# Minibinder mutations at a polar site on a DUF551 protein

A surface of charged side chains, hydroxyl groups and histidines is difficult to bind, because every polar group that a binder covers must give up contact with water. The site on this DUF551 domain-containing protein from Enterobacterales posed that problem, mixing such groups with a few leucine and aromatic side chains across strands and loops. All structures and outcomes below were computed predictions, and binding was never measured.

Target sequence: MEWIKCSERMPEDRSGVLLWDADLEEVISGHYSHKTQLFYHHGHLIENEITHWCMPPQPEFFKLVVASN

Starting minibinder, 81 residues: MSKEEVEEVLKGFEDIIKYLKENGMKDAEKAAKKLLELAKGMPEVAAAHLKKIKDKVKKLSPKEAAEVLEEHVDEMEKAAQ

Predicted starting complex, target first:
């Protein structure tokens, strides 16, 4: 799991990622919209400063594929 | 959130709708009207969205404004679920 600086590159549009909330010093799940240039958590706008993101590990990729079918 | 704060949020969206209408930005106006209706049910969520929209909407082309406002609608609809 590698943290990427938002100053270097943003996540793919609306891709589910882990976010570092620099104001609270917490990890939160969410996504980035390239249209609005804002971060969201389950539709709620994140107003705090997000400085890093990473792709969450996928421990159950096979289970997810099977469940969705 | 106080009644006065809720009314201020709703007025903020009404002001945006008026601006878009006066500038002939029909698709953006339609999206802003959806935001106003969502704001009536979720004023705290809408306040955060309004703050960001006010900073940006007057700097956008009609197409860009519609796309940005429609994305805000989509996100607020997620929050309503």
């Amino acid at each position: 799991m590698e943290w990427i600086k938002c100053s270097e590159r943003m996540p793919e549009d609306r891709s589910g990622v882990l976010l570092w909330d620099a104001d609270l010093e917490e990890v939160i799940s969410g996504h980035y919209s390239h249209k609005t240039q804002l971060f969201y958590h389950h539709g709620h706008l994140i107003e705090n400063e997000i400085t890093h993101w990473c792709m969450p590990p996928q421990p159950e990729f096979f289970k997810l594929v099977v469940a969705s079918n | 959130m106080s009644k006065e704060e809720v009314e201020e949020v709703l007025k903020g969206f009404e002001d945006i709708i008026k601006y878009l209408k006066e500038n002939g930005m029909k698709d953006a106006e339609k999206a802003a009207k959806k935001l106003l209706e969502l704001a009536k049910g979720m004023p705290e969520v809408a306040a955060a969205h309004l703050k960001k929209i006010k900073d940006k909407v007057k700097k956008l082309s009609p197409k860009e404004a519609a796309e940005v406002l429609e994305e805000h609608v989509d996100e607020m609809e997620k929050a309503a679920q």

The binder faced the site with helices 3 and 4. Each mutant was made from, and compared with, the baseline, meaning the best design up to that point.

## Histidine in place of Lys51 and glutamine in place of Ala79

This double mutant scored below the baseline. Binder Lys51, on helix 3, had formed a salt bridge with target Glu47, while Ala79, on helix 4, had rested against target Gly43 and His44. The mutant could not be placed reliably. Loss of the charge pair or crowding by glutamine may have been responsible, and neither mutation was kept.

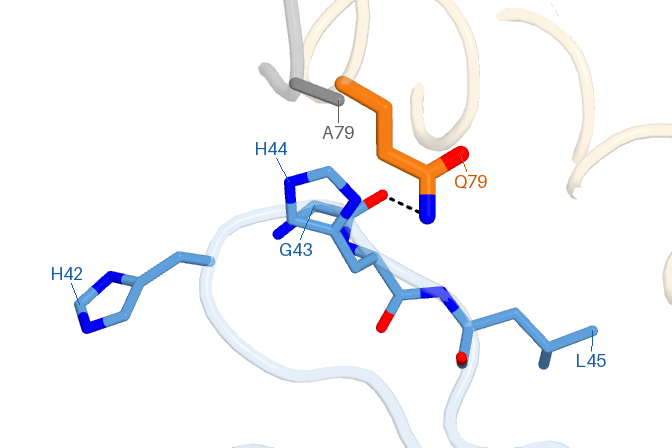
Glutamine in place of Ala79 near target His42, Gly43, His44 and Leu45, with the old side chain gray, the new one orange and target residues blue. Dashes in these pictures mark polar contacts in a single prediction; the discussion ignores those that don't recur across predictions.

## Histidine in place of Lys56

Histidine at position 56 left the modelled interaction about as strong as before. The lysine, on helix 3, had donated a hydrogen bond to the backbone of target Thr36, whereas histidine found no lasting partner. That bond appeared dispensable, and the baseline stood.

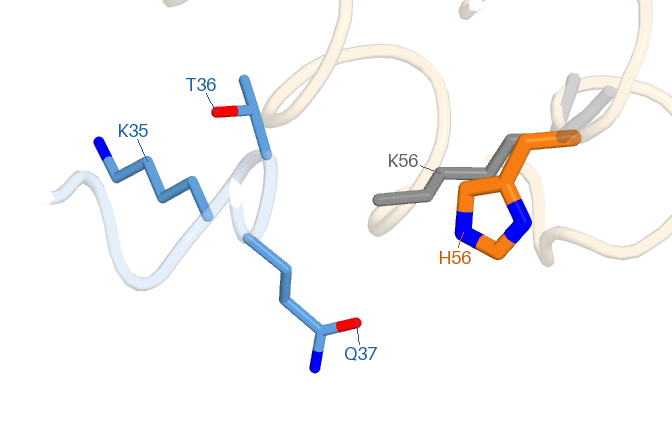
Histidine in place of Lys56, with target Lys35, Thr36 and Gln37.

## Threonine in place of Glu75

The modelled interaction got weaker with threonine at position 75. The glutamate, on helix 4, had hydrogen-bonded to target His31 and lain against Tyr40. A short, neutral threonine probably could not replace those contacts, although the mutant's pose was uncertain. Glu75 was retained.

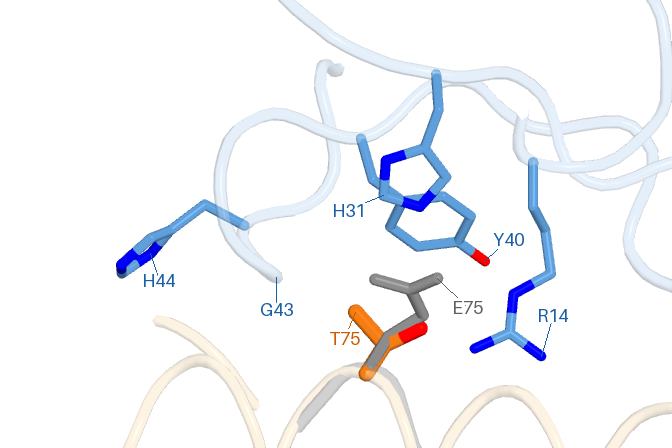
Threonine in place of Glu75, laid onto the baseline pose, with target Arg14, His31, Tyr40, Gly43 and His44.

## Lysine in place of Ala48

With lysine at position 48, the mutant scored about level with the baseline and was not adopted. The alanine, on helix 3, had sat against target Leu45 and Glu47. Lysine could in principle pair with that glutamate, but no dependable pose emerged to show whether it did.

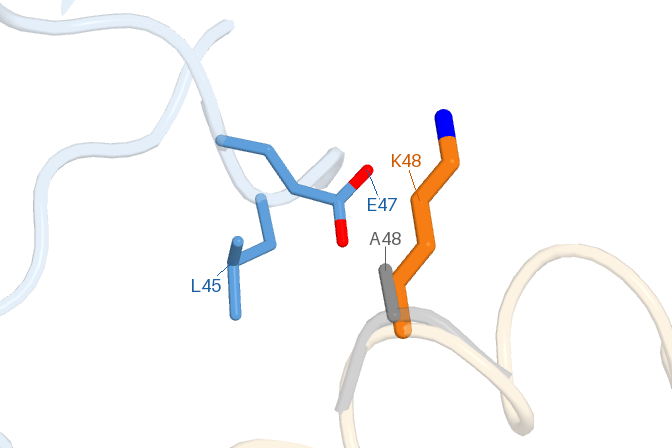
Lysine in place of Ala48, with target Leu45 and Glu47.

## Lysine in place of Asp74 and isoleucine in place of Lys78

Together these helix 4 mutations scored far above the baseline, and both were carried forward. Binder Lys78 had touched target Gly43 while holding its positive charge near Arg14. Isoleucine removed that charge and packed against target His42 and Gly43. At position 74, aspartate had only grazed target Arg14, and lysine lay against it despite their like charges. Nonpolar packing at 78 was a plausible source of the gain, but neither mutation was tested alone.

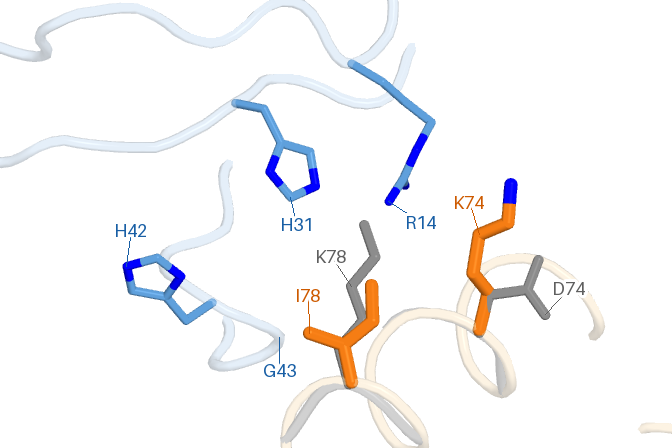
Isoleucine in place of Lys78 and lysine in place of Asp74, with target Arg14, His31, His42 and Gly43.

## Tyrosine in place of Glu71

Tyrosine at position 71 made the modelled interaction much weaker and was discarded. Although near the negative charge of target Asp13, the helix 4 glutamate had formed a salt bridge with Arg14, hydrogen-bonded to Ser33 and fitted against Lys35 and Thr36. The mutant had no reliable pose, but a bulky, neutral ring seemed ill suited to this polar niche.

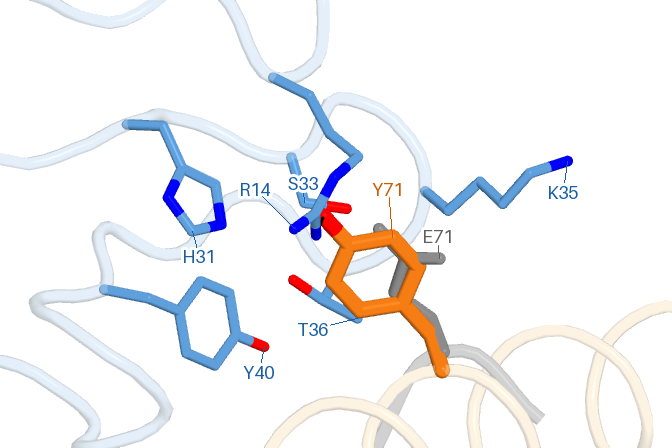
Tyrosine in place of Glu71, with target Arg14, His31, Ser33, Lys35, Thr36 and Tyr40.

## Aspartate in place of Glu67

Aspartate at position 67 made no appreciable difference, so the baseline stayed. Both acids only brushed target Lys35 from helix 4, consistent with a peripheral position where side-chain length mattered little.

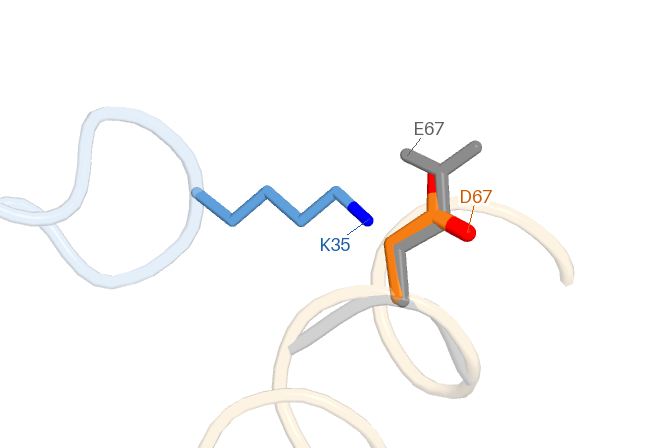
Aspartate in place of Glu67, with target Lys35.

## Lysine in place of Glu75

The mutant with lysine at position 75 scored far below the baseline and was dropped. In this baseline, the glutamate had paired with target Arg14, hydrogen-bonded to His31 and contacted Tyr40 and Gly43. The mutant took a different pose, with its lysine against target Gln37. Reversing the charge beside Arg14 probably disfavored the original arrangement.

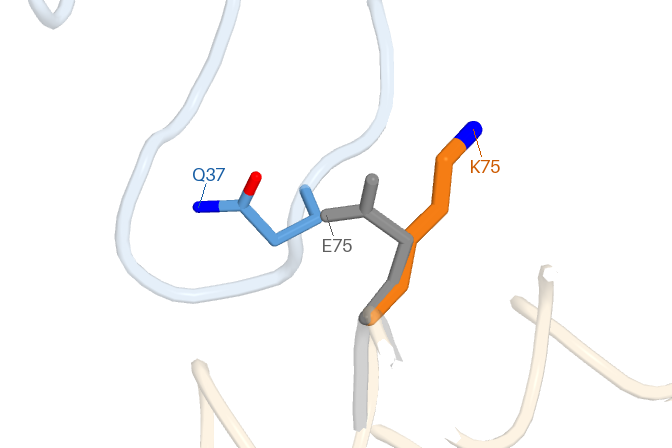
Lysine in place of Glu75, with target Gln37 and the baseline binder laid onto the mutant's pose.

## Phenylalanine in place of Val68 and tyrosine in place of Glu71

A much weaker modelled interaction followed from this aromatic pair, which was not kept. Binder Val68, on helix 4, had skimmed target Lys35 and Thr36, beside the bonds from Glu71 to target Arg14 and Ser33. The mutant's placement was unresolved. Since Tyr71 alone had already caused a large loss, the effect of phenylalanine remained unknown.

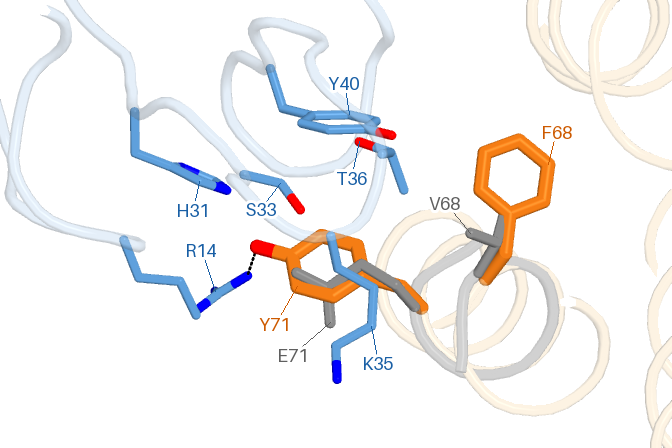
Tyrosine in place of Glu71 and phenylalanine in place of Val68, with target Arg14, His31, Ser33, Lys35, Thr36 and Tyr40.

## Glutamine in place of Glu71 and tyrosine in place of Met76

This combination scored far below the baseline and was set aside. Glutamine preserved the size of Glu71 but lacked the charge that had paired with target Arg14. Binder Met76, also on helix 4, had made only glancing contact with target Gly43. With no trustworthy pose, the loss could have reflected the missing charge, the added ring or both.

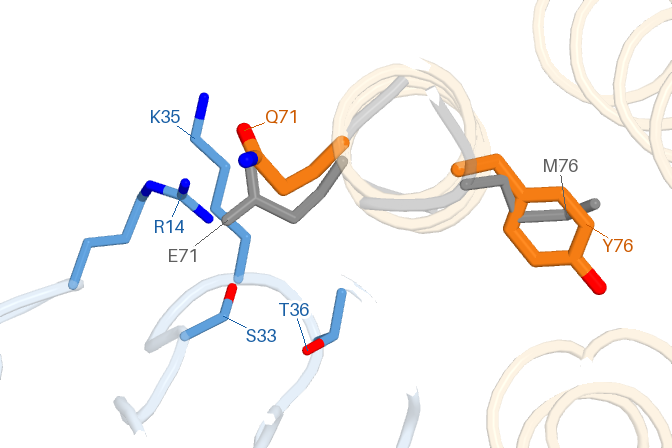
Glutamine in place of Glu71 and tyrosine in place of Met76, with target Arg14, Ser33, Lys35 and Thr36.

## Leucine in place of Met76

The modelled interaction got stronger with leucine at position 76, and this mutant became the baseline. Methionine had scarcely reached target Gly43, and leucine made no consistent target contact, but binder Val45 now packed against target His44. The benefit may therefore have been indirect, perhaps through a change in how the helices sat together.

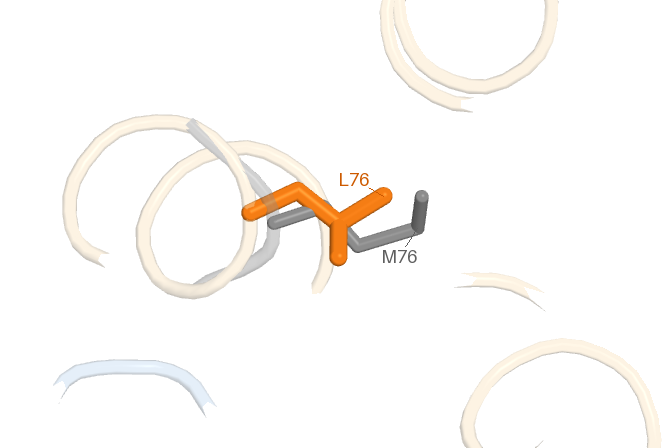
Leucine in place of Met76, with no target residue near enough to be drawn.

## Tyrosine in place of Ile78

Tyrosine at position 78 scored on a par with the baseline, and isoleucine was retained. The ring preserved the packing against target His42 and Gly43, reached His31 and added a hydrogen bond to His42. The extra contacts brought no evident gain, suggesting that either uncharged side chain covered this loop adequately.

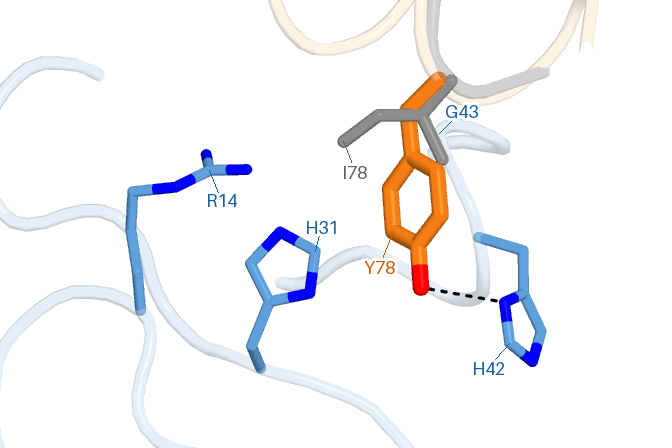
Tyrosine in place of Ile78, with target Arg14, His31, His42 and Gly43.

## Alanine in place of Lys52

Alanine at position 52 scored above the baseline and was carried forward. The lysine, on helix 3, had lain across target Leu38 and Leu45. Alanine hardly reached them, and binder His72 also lost its packing against target Thr36. Reduced contact did not itself explain the gain, but removing a charged group from beside two leucines may have lowered the cost of excluding water.

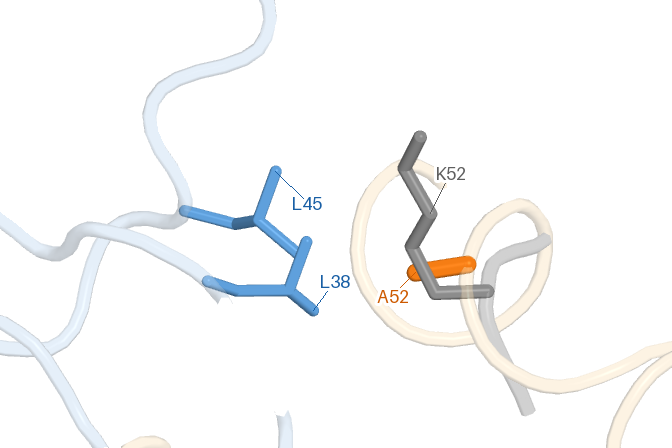
Alanine in place of Lys52, with target Leu38 and Leu45.

## Aspartate in place of Glu71

The modelled interaction was essentially unchanged by aspartate at position 71, and glutamate stayed in the baseline. The shorter acid lost the salt bridge to target Arg14 but still hydrogen-bonded to Ser33 and touched Lys35. Elsewhere, binder Glu67 and His72 gained packing against target Lys35 and Thr36, respectively, and binder Lys74 approached the like charge of Lys35. The salt bridge thus seemed dispensable when an acid and the Ser33 bond remained.

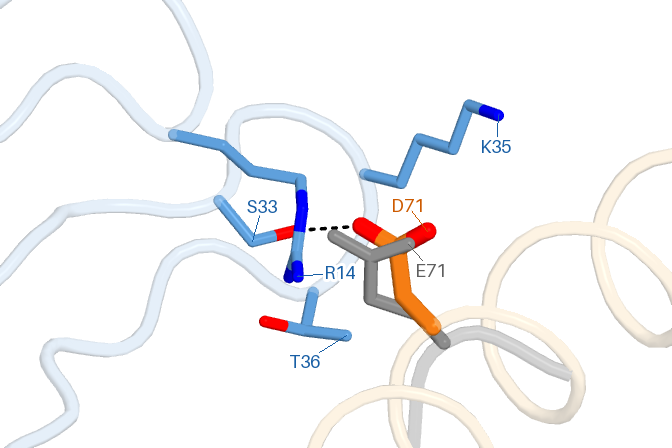
Aspartate in place of Glu71, with target Arg14, Ser33, Lys35 and Thr36.

## Arginine in place of Glu67 and leucine in place of Glu75

These two mutations made the modelled interaction far weaker, and neither was adopted. Binder Glu67 had been at the fringe of target Lys35, whereas Glu75 had bonded to target Arg14 and His31, as leucine could not. The mutant's pose was undetermined. Earlier losses at position 75 pointed to leucine, although arginine near Lys35 may have contributed.

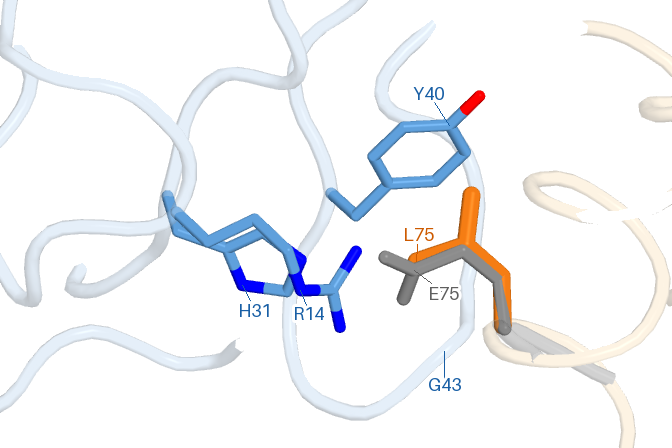
Leucine in place of Glu75, laid onto the baseline pose, with target Arg14, His31, Tyr40 and Gly43.

## Methionine in place of His72

With methionine at position 72, the mutant scored below the baseline and was not kept. The histidine, on helix 4, had lightly touched target Thr36, Leu38, Tyr40 and Leu45, and methionine grazed all but Leu45. Binder Ala48 gained packing against that leucine, while Lys74 lost its packing against target Arg14. These small shifts offered no clear explanation.

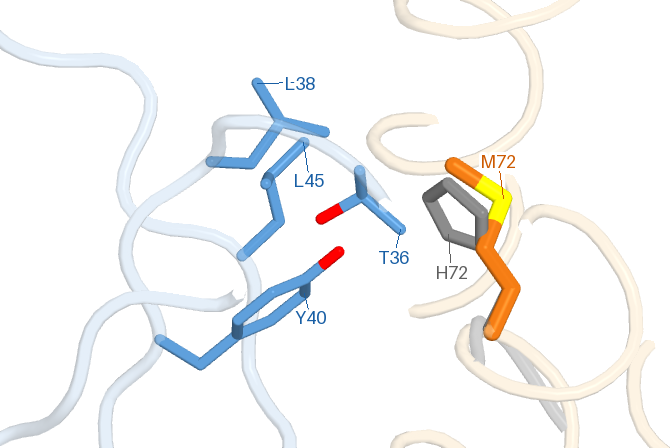
Methionine in place of His72, with target Thr36, Leu38, Tyr40 and Leu45.

## Isoleucine in place of Lys51

Isoleucine at position 51 roughly matched the baseline, which remained in place. By this stage the lysine made only marginal contact with target Glu47, and isoleucine had no stable partner. Binder Ala48 and His72 gained packing against target Leu45 and Tyr40, respectively, and binder His49 gained a hydrogen bond to the Leu45 backbone. A charge at 51 appeared unnecessary in this background.

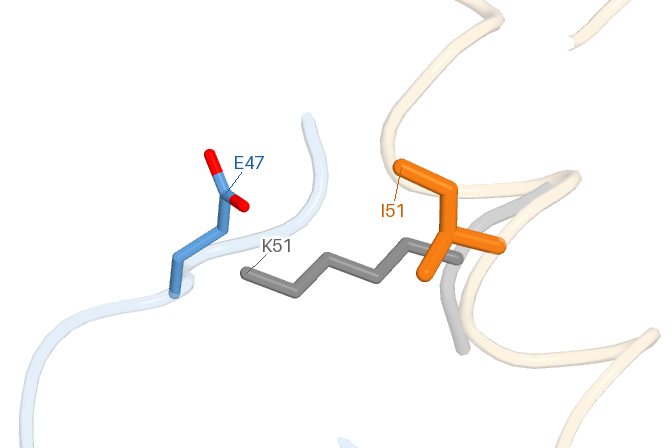
Isoleucine in place of Lys51, with target Glu47.

## Alanine in place of His49 and glutamate in place of Lys74

The pair scored far below the baseline and was rejected. Binder His49, on helix 3, had packed against target Tyr40 and Leu45 and hydrogen-bonded to the Gly43 backbone, while alanine merely brushed Leu45. Glutamate at 74 made little contact with target Arg14 despite its complementary charge. Binder His72 regained packing against target Thr36, and Glu71 was no longer close to target Asp13. Losing the histidine was a plausible cause, but the two effects were not separated.

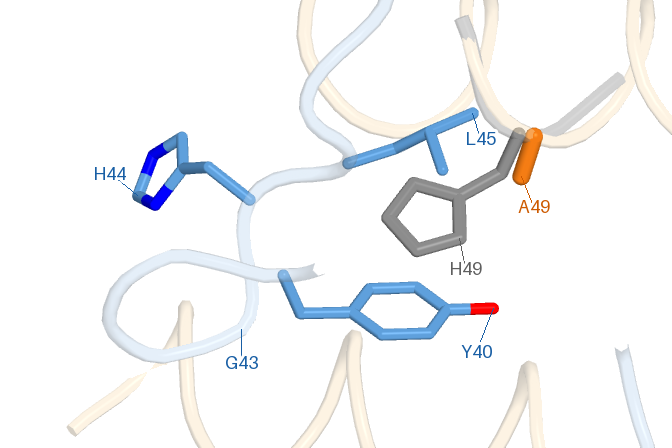
Alanine in place of His49, with target Tyr40, Gly43, His44 and Leu45.

## The resulting design and the preferences of the site

The best design carried alanine in place of Lys52, lysine in place of Asp74, leucine in place of Met76 and isoleucine in place of Lys78. It scored far above the start, and its interface was predicted with confidence.

Final sequence: MSKEEVEEVLKGFEDIIKYLKENGMKDAEKAAKKLLELAKGMPEVAAAHLKAIKDKVKKLSPKEAAEVLEEHVKELEIAAQ

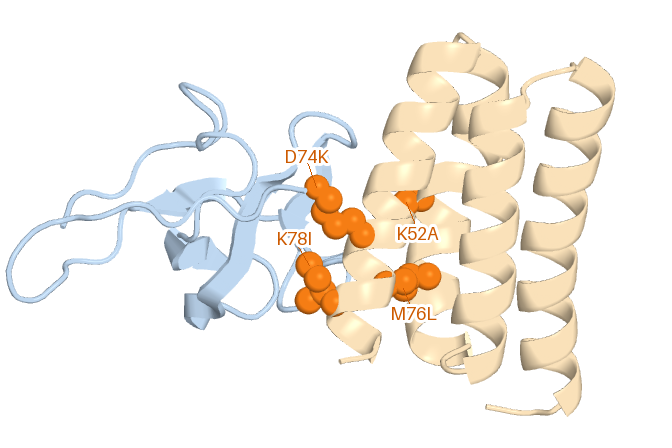
The whole final complex, with the target pale blue, the binder pale orange and side chains that differ from the start as orange spheres.

The predictions favored two acids on helix 4, facing target Arg14, His31 and Ser33. Position 71 accepted glutamate or aspartate, while glutamate at 75 outscored every alternative tried. Around them, the preferred binder had isoleucine or tyrosine at 78 against target His42 and Gly43, a small alanine at 52 beside the target leucines, histidine at 72 and leucine at 76. Binder Val45, Ala48, His49, Lys74 and Ala79 completed the interface, with His49 supplying both packing and a backbone hydrogen bond, although none of these was shown to be individually necessary.

The predictions argued against an aromatic ring at 71, a neutral or positive side chain at 75 and lysine at 52. They also disfavored, with less certainty because the mutations came in pairs, lysine at 78 and the removal of His49. Matching each side chain to its chemical surroundings appeared to matter more than adding contacts.